# Side-chain requirements for a minibinder against oomycete cytochrome b-c1 complex subunit 7

An extended, largely nonpolar protein surface poses a problem of fit: a binder must cover its aliphatic side chains and tyrosines while accommodating the polar groups between them. The site considered here, on cytochrome b-c1 complex subunit 7 from Oomycota, spreads such a surface over helices and loops.

Target sequence: MSKLIAKVAALYRKKVGESLTQYGLKYDDVLVDTPEVVTALSWLKKKDYLGRTRRIARAADCGLKRSYLTEELQQVQRPFDNYLYEKVQEAEKLQVERDALTKW

Starting binder sequence: GSEEEEEEIEEELEEEAEKKLEKILEPAFEEIDEAMEYILPTHSPHNFLYEFNIAIGEIGENLMEQAEKIEEEYEEKLKKKLS

Backbone model:
Amino acid sequence: MSKLIAKVAALYRKKVGESLTQYGLKYDDVLVDTPEVVTALSWLKKKDYLGRTRRIARAADCGLKRSYLTEELQQVQRPFDNYLYEKVQEAEKLQVERDALTKW
Amino acid sequence: GSEEEEEEIEEELEEEAEKKLEKILEPAFEEIDEAMEYILPTHSPHNFLYEFNIAIGEIGENLMEQAEKIEEEYEEKLKKKLS
Repeated sequence: MSKLIAKVAALYRKKVGESLTQYGLKYDDVLVDTPEVVTALSWLKKKDYLGRTRRIARAADCGLKRSYLTEELQQVQRPFDNYLYEKVQEAEKLQVERDALTKW
Repeated sequence: GSEEEEEEIEEELEEEAEKKLEKILEPAFEEIDEAMEYILPTHSPHNFLYEFNIAIGEIGENLMEQAEKIEEEYEEKLKKKLS
């Protein structure tokens, strides 16, 4: 991947982060519920799972009201605080091990 | 070609490619804004998470495909002018 491609990817990621921030969402909130993501969600501490639930409800409320979070709230958002990333990777690793043991 | 002429050609072609990249970024950013504004008020919570993910992925994939084509054109022009 060249310097030009990396620059485009970085600018796109930044724009995605800005859009998520307007609604108080994190990127990991919108991950597709694959088996690995479902497993990772089951491993979340109660606090983190409840936090996710509240963010999703707040975003839905923003959508119904056709509004964004206040500027003060937007400034403290961390849309790429990827709280599921490591757990999803662990769940994927376990699936690979299971497949290797059962695929002959 | 001298090293100075080759460097000038590289800079000119790179600047041209960057301008093309800027032109594909603008519509992609508009698509994200429109998708986000449409999805939230028209879908249930479960469905809008899915639709956000799909929209971000599709817009991004299309953008990167266009960027790769611009990169390939840059490399072809560079090889041709320096050969």

The binder has 83 residues and engages the target with two helices. Helix 1 runs past target L4, L11, K15 and Y23, while helix 2 returns from target A60 and V30 to Y12 and I5. All structures and binding changes come from computational prediction, with no laboratory measurement. Each mutant is made from, and compared with, the best design so far, called the baseline.

## The helix junction and the surface around target L25

F29V/L40A/L49V produces a predicted gain in binding. On helix 1, binder V29 keeps target K15 but gives up L11 and Y12, and A40 loses the leucine's packing against target Y23 and G63. Early in helix 2, V49 retains target V30 and I56 and adds L25. Smaller side chains may let the binder settle differently, although no single change can be credited. This mutant becomes the baseline.

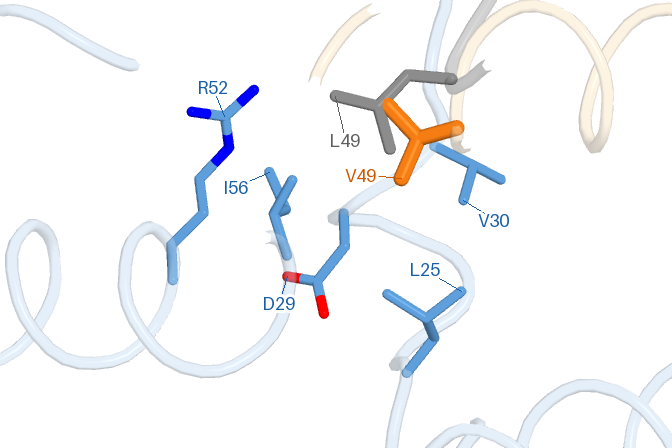
Binder L49V beside target L25, V30 and I56, with the old side chain gray, the new one orange and target residues blue. Here and below, any dashes link polar atoms that lie close in one sampled model; only those that persist from model to model count as bonds in the text.

F52T/N53M/M64I, all on helix 2, causes a large predicted loss. In the baseline, binder F52 lies against target S19, L20, Y23 and L25, N53 hydrogen-bonds to the target V30 backbone, and M64 meets target A9. The mutant cannot be placed reliably, so its contacts are unknown. On chemical grounds, threonine offers much less nonpolar surface, and methionine cannot replace the amide's hydrogen bond.

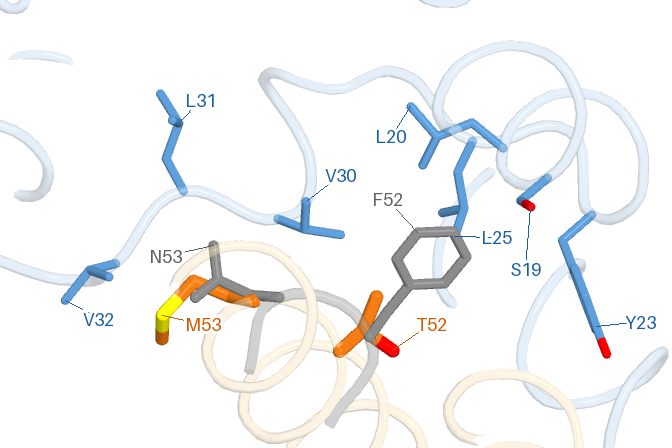
Binder N53M and F52T with target S19, L20, Y23, L25 and V30.

A large predicted loss also follows L25F/F52E/E68L. Binder F25 keeps the leucine's partners, target L11 and Y12, and L68 makes fuller contact with target I5. Binder E52, however, finds no stable partner, and the binder shifts on the target. A carboxylate facing a mostly nonpolar patch is a plausible cause.

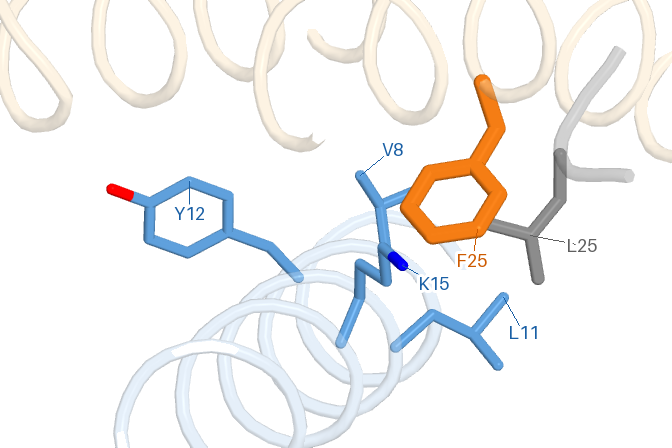
Binder L25F beside target V8, L11, Y12 and K15.

With I32G/V49M/E75I, the predicted loss is again large. Glycine at binder position 32 removes packing on target Y12 and may destabilize helix 1. Binder M49 keeps the valine's contacts and extends to target D29, while I75 loses the glutamate's marginal contact with target M1. The glycine is a likely contributor, but is not tested alone.

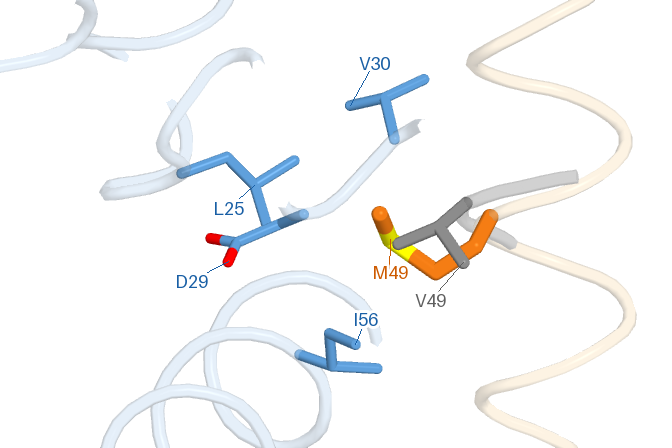
Binder V49M with target L25, D29, V30 and I56.

## The contact face of helix 2

A67H alone brings a large predicted loss. Binder A67 only grazes target I5, whereas histidine presses against L4, I5 and V8. Helix 1 contacts also rearrange, with binder L25 leaving target Y12 and binder V29 leaving target K15. The added bulk apparently disturbs the fit between the helices despite making more local contact.

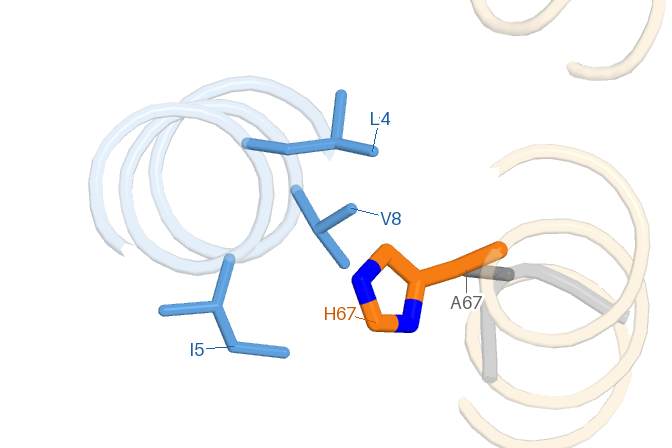
Binder A67H against target L4, I5 and V8.

F52M leaves predicted binding essentially unchanged. Binder M52 holds target Y23 and L25 while releasing S19 and L20, which suggests that a flexible nonpolar chain can stand in for the ring. The baseline keeps phenylalanine.

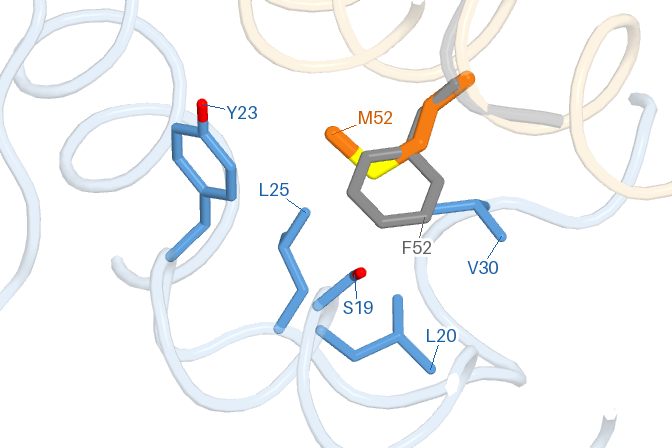
Binder F52M among target S19, L20, Y23, L25 and V30.

F52W/A55N/E68K results in a large predicted loss. Binder W52 contacts target V16, L20 and V30, abandoning the Y23 and L25 contacts that phenylalanine and methionine share. Binder position 55 still has no stable partner, and 68 remains at the margin of target I5. The indole may be too large for the original seat, though asparagine could also weaken the helix.

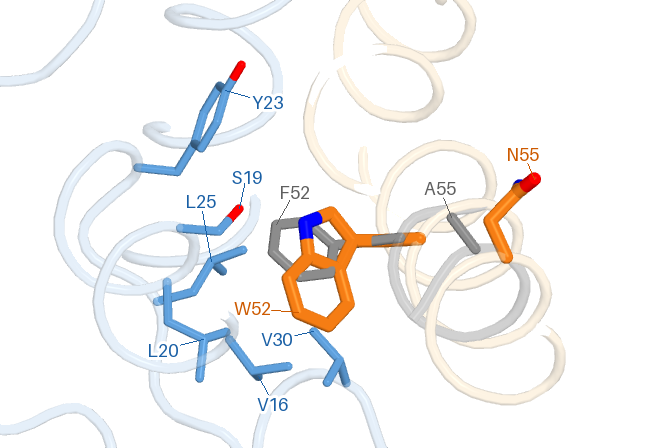
Binder F52W and A55N near target V16, L20, Y23, L25 and V30.

The single change F48M yields a predicted gain. Near the start of helix 2, methionine keeps target A59 and A60 but drops the ring's contacts with Y23 and G63. Binder F52 also loses some packing, while hydrogen bonds form from binder D33 to target S19 and from binder E37 to target Y68. A slimmer chain against the target alanines may let helix 1 seat better. M48 enters the baseline.

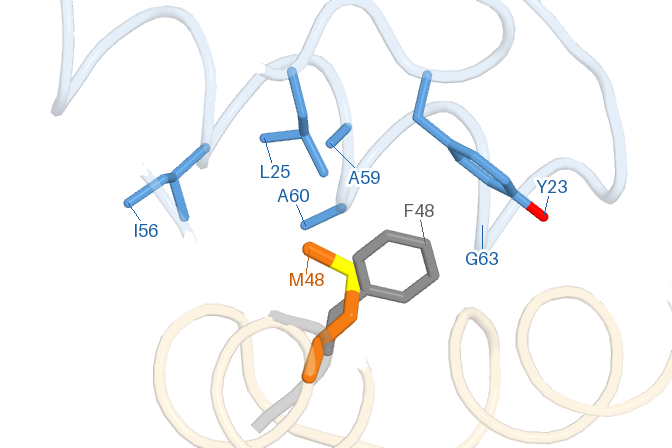
Binder F48M with target Y23, A59, A60 and G63.

## Along the target's N-terminal helix

Y74F is predicted to be neutral and is not retained. Near the end of binder helix 2, either ring rests on target L4, so the hydroxyl appears dispensable.

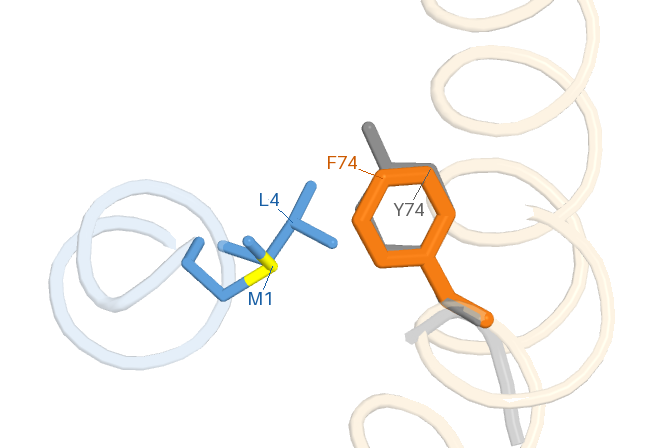
Binder Y74F beside target M1 and L4.

L25A/I32L/K80R makes no appreciable difference to predicted binding. Binder A25 nearly loses target L11, L32 adds target V16 to the existing Y12 contact, and position 80 stays off the interface. The helix 1 changes may each be tolerated or may offset one another. None is carried forward.

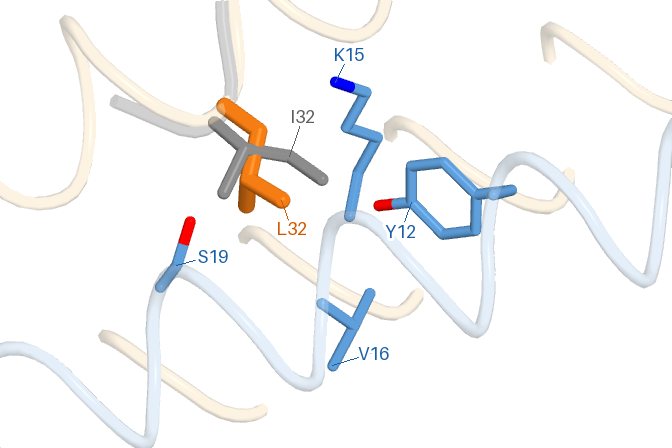
Binder I32L with target Y12, K15, V16 and S19.

The charge reversal E18R gives neither a predicted gain nor a loss. Arginine on helix 1 still lies against target L4 but forfeits the salt bridge to target K7, and binder A17 picks up target M1. That ion pair seems to contribute little, and the baseline stands.

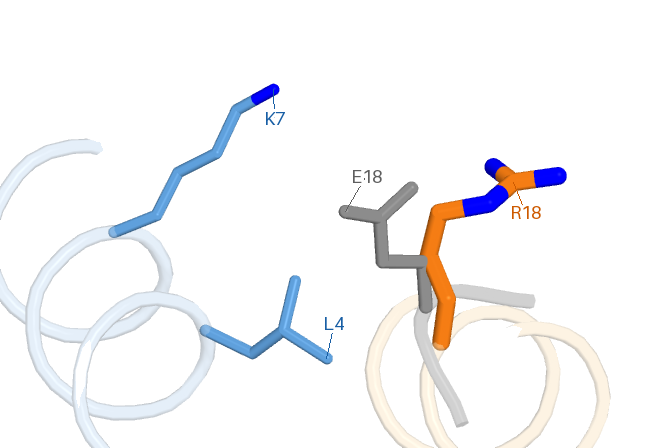
Binder E18R near target L4 and K7.

## The target's loops and its Y12 ring

E14H/E37Y/A55L leads to a predicted loss. Binder H14 packs more fully on target L4, while L55 has no persistent contact. Binder Y37 exchanges the glutamate's hydrogen bond to target Y68 for packing and a backbone hydrogen bond with target R66. Binder D33 and M36 both lose target S19, so a disturbed fit at this end of helix 1 may outweigh the new contacts.

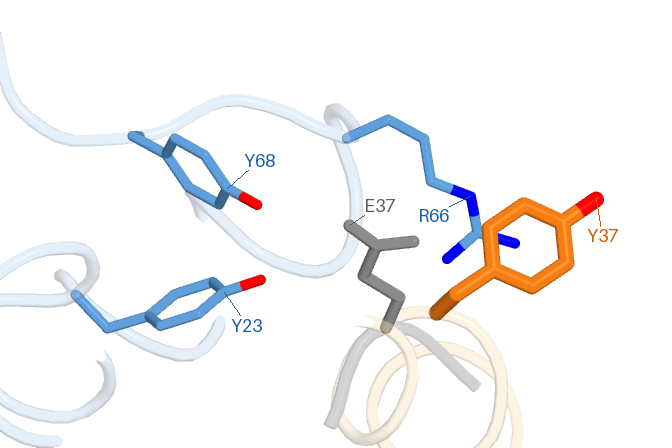
Binder E37Y with target Y23, R66 and Y68.

For V49L/N53M/Y74F, the outcome is a large predicted loss. Binder L49 adds target L25, and M53 spreads over target V30, L31 and V32 but lacks the hydrogen bond to the V30 backbone. Because Y74F is neutral alone and still meets target L4, suspicion falls on the other changes. Covering a loop's backbone without pairing it may be costly, as may extra bulk at binder position 49.

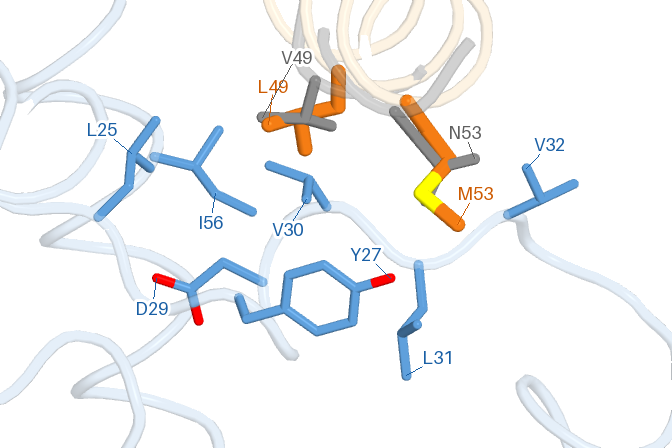
Binder N53M and V49L near target L25, V30, L31, V32 and I56.

L63E is enough by itself to cause a large predicted loss. The helix 2 leucine touches both target V8 and Y12, whereas glutamate retains only V8. The likely penalty combines lost packing on the ring with the cost of stripping water from a charged group.

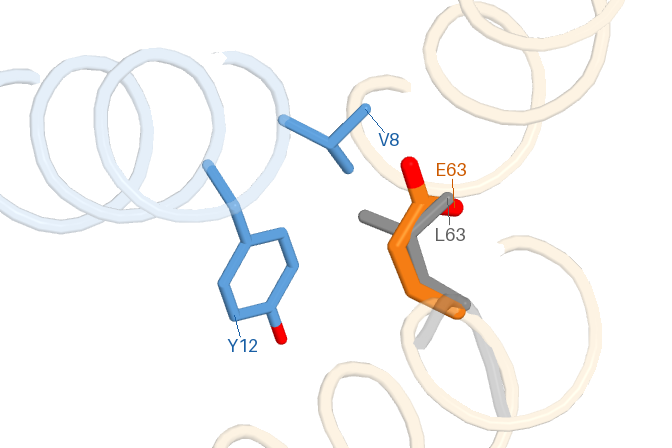
Binder L63E against target V8 and Y12.

D33H/E37S/I59M likewise incurs a large predicted loss. Binder H33 hydrogen-bonds to target Q22 and Y68, replacing the aspartate's salt bridge to K15 and hydrogen bond to S19. The shorter binder S37 loses its bond to target Y68, while M59 preserves packing on target Y12. The original acidic pair may suit this polar edge better, although the effects are not separated.

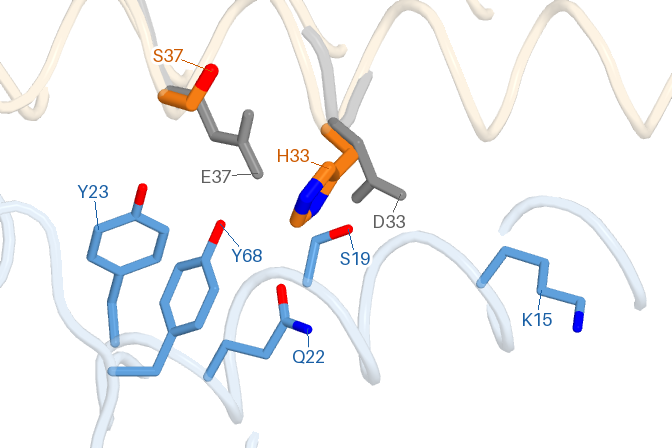
Binder D33H and E37S with target K15, S19, Q22, Y23 and Y68.

## The nonpolar track from target L4 to V32

A predicted gain accompanies E14L/V29F/I32L. Binder L14 packs on target L4, which glutamate only brushed, and the restored F29 spans target L11, Y12 and K15. At binder position 32, contact moves from target Y12 to V16. Together these changes plausibly extend the nonpolar cover provided by helix 1, despite a lost hydrogen bond between binder D33 and target S19. All three join the baseline.

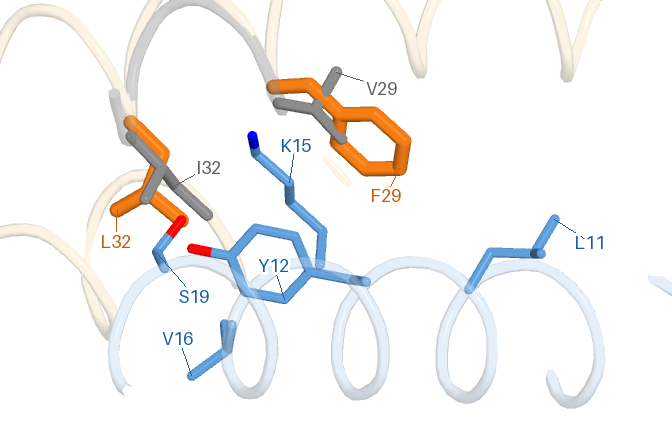
Binder I32L and V29F along target L11, Y12, K15, V16 and S19.

F29I/F52Y/I59S suffers a large predicted loss. Binder I29 no longer reaches target L11, and S59 scarcely meets target Y12. Binder Y52 hydrogen-bonds to target S19 and the L20 backbone but leaves Y23 and V30. The links from binder D33 to target K15 and from binder E37 to target Y68 also disappear. The new hydrogen bonds apparently cannot compensate.

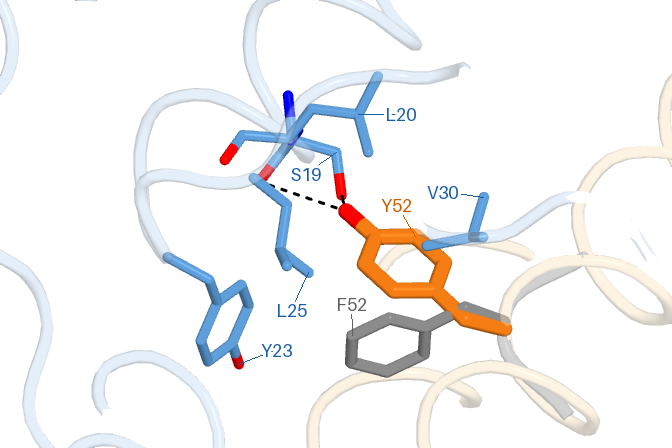
Binder F52Y among target S19, L20, Y23, L25 and V30.

E37M/Y50R/F52M leaves predicted binding about level, and is not adopted. Binder M37 cannot keep the hydrogen bond to target Y68, R50 loses the tyrosine's packing on target V32, and M52 only skims target L25. Binder L32 gains target K15 and binder P41 gains target G63, but the contacts do not readily explain this tolerance.

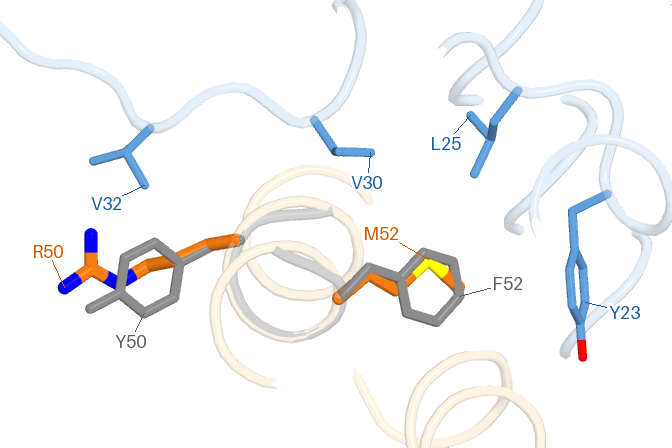
Binder F52M and Y50R with target Y23, L25, V30 and V32.

## The interface as a whole

The best design carries E14L/I32L/L40A/F48M/L49V relative to the start. It shows a large predicted gain overall, with a confidently modelled interface.

Final binder sequence: GSEEEEEEIEEELLEEAEKKLEKILEPAFEELDEAMEYIAPTHSPHNMVYEFNIAIGEIGENLMEQAEKIEEEYEEKLKKKLS

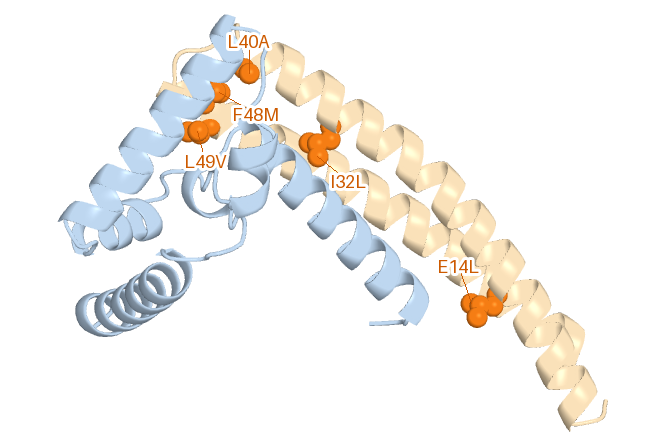
The final complex, with the target pale blue, the binder pale orange and side chains that differ from the start as orange spheres.

The predictions favor continuous nonpolar cover of the target's N-terminal helix. The clearest evidence is for leucine at binder position 63, against target V8 and Y12, and for a small residue at binder position 67. Binder L14, F29 and L32 are favored as a group. Near the helix junction, methionine is preferred to phenylalanine at binder position 48, while the compact A40 and V49 have support only in combination. Binder position 52 accepts phenylalanine or methionine.

Among polar contacts, the predictions favor keeping binder N53 against the target V30 backbone and binder D33 opposite target K15, though neither is tested alone. The bonds made by binder E18 and E37 appear more expendable. The changes to avoid are a negative charge at binder position 63, bulk at 67 and, less certainly, glycine at 32, longer chains at 49, and polar or oversized side chains at 52.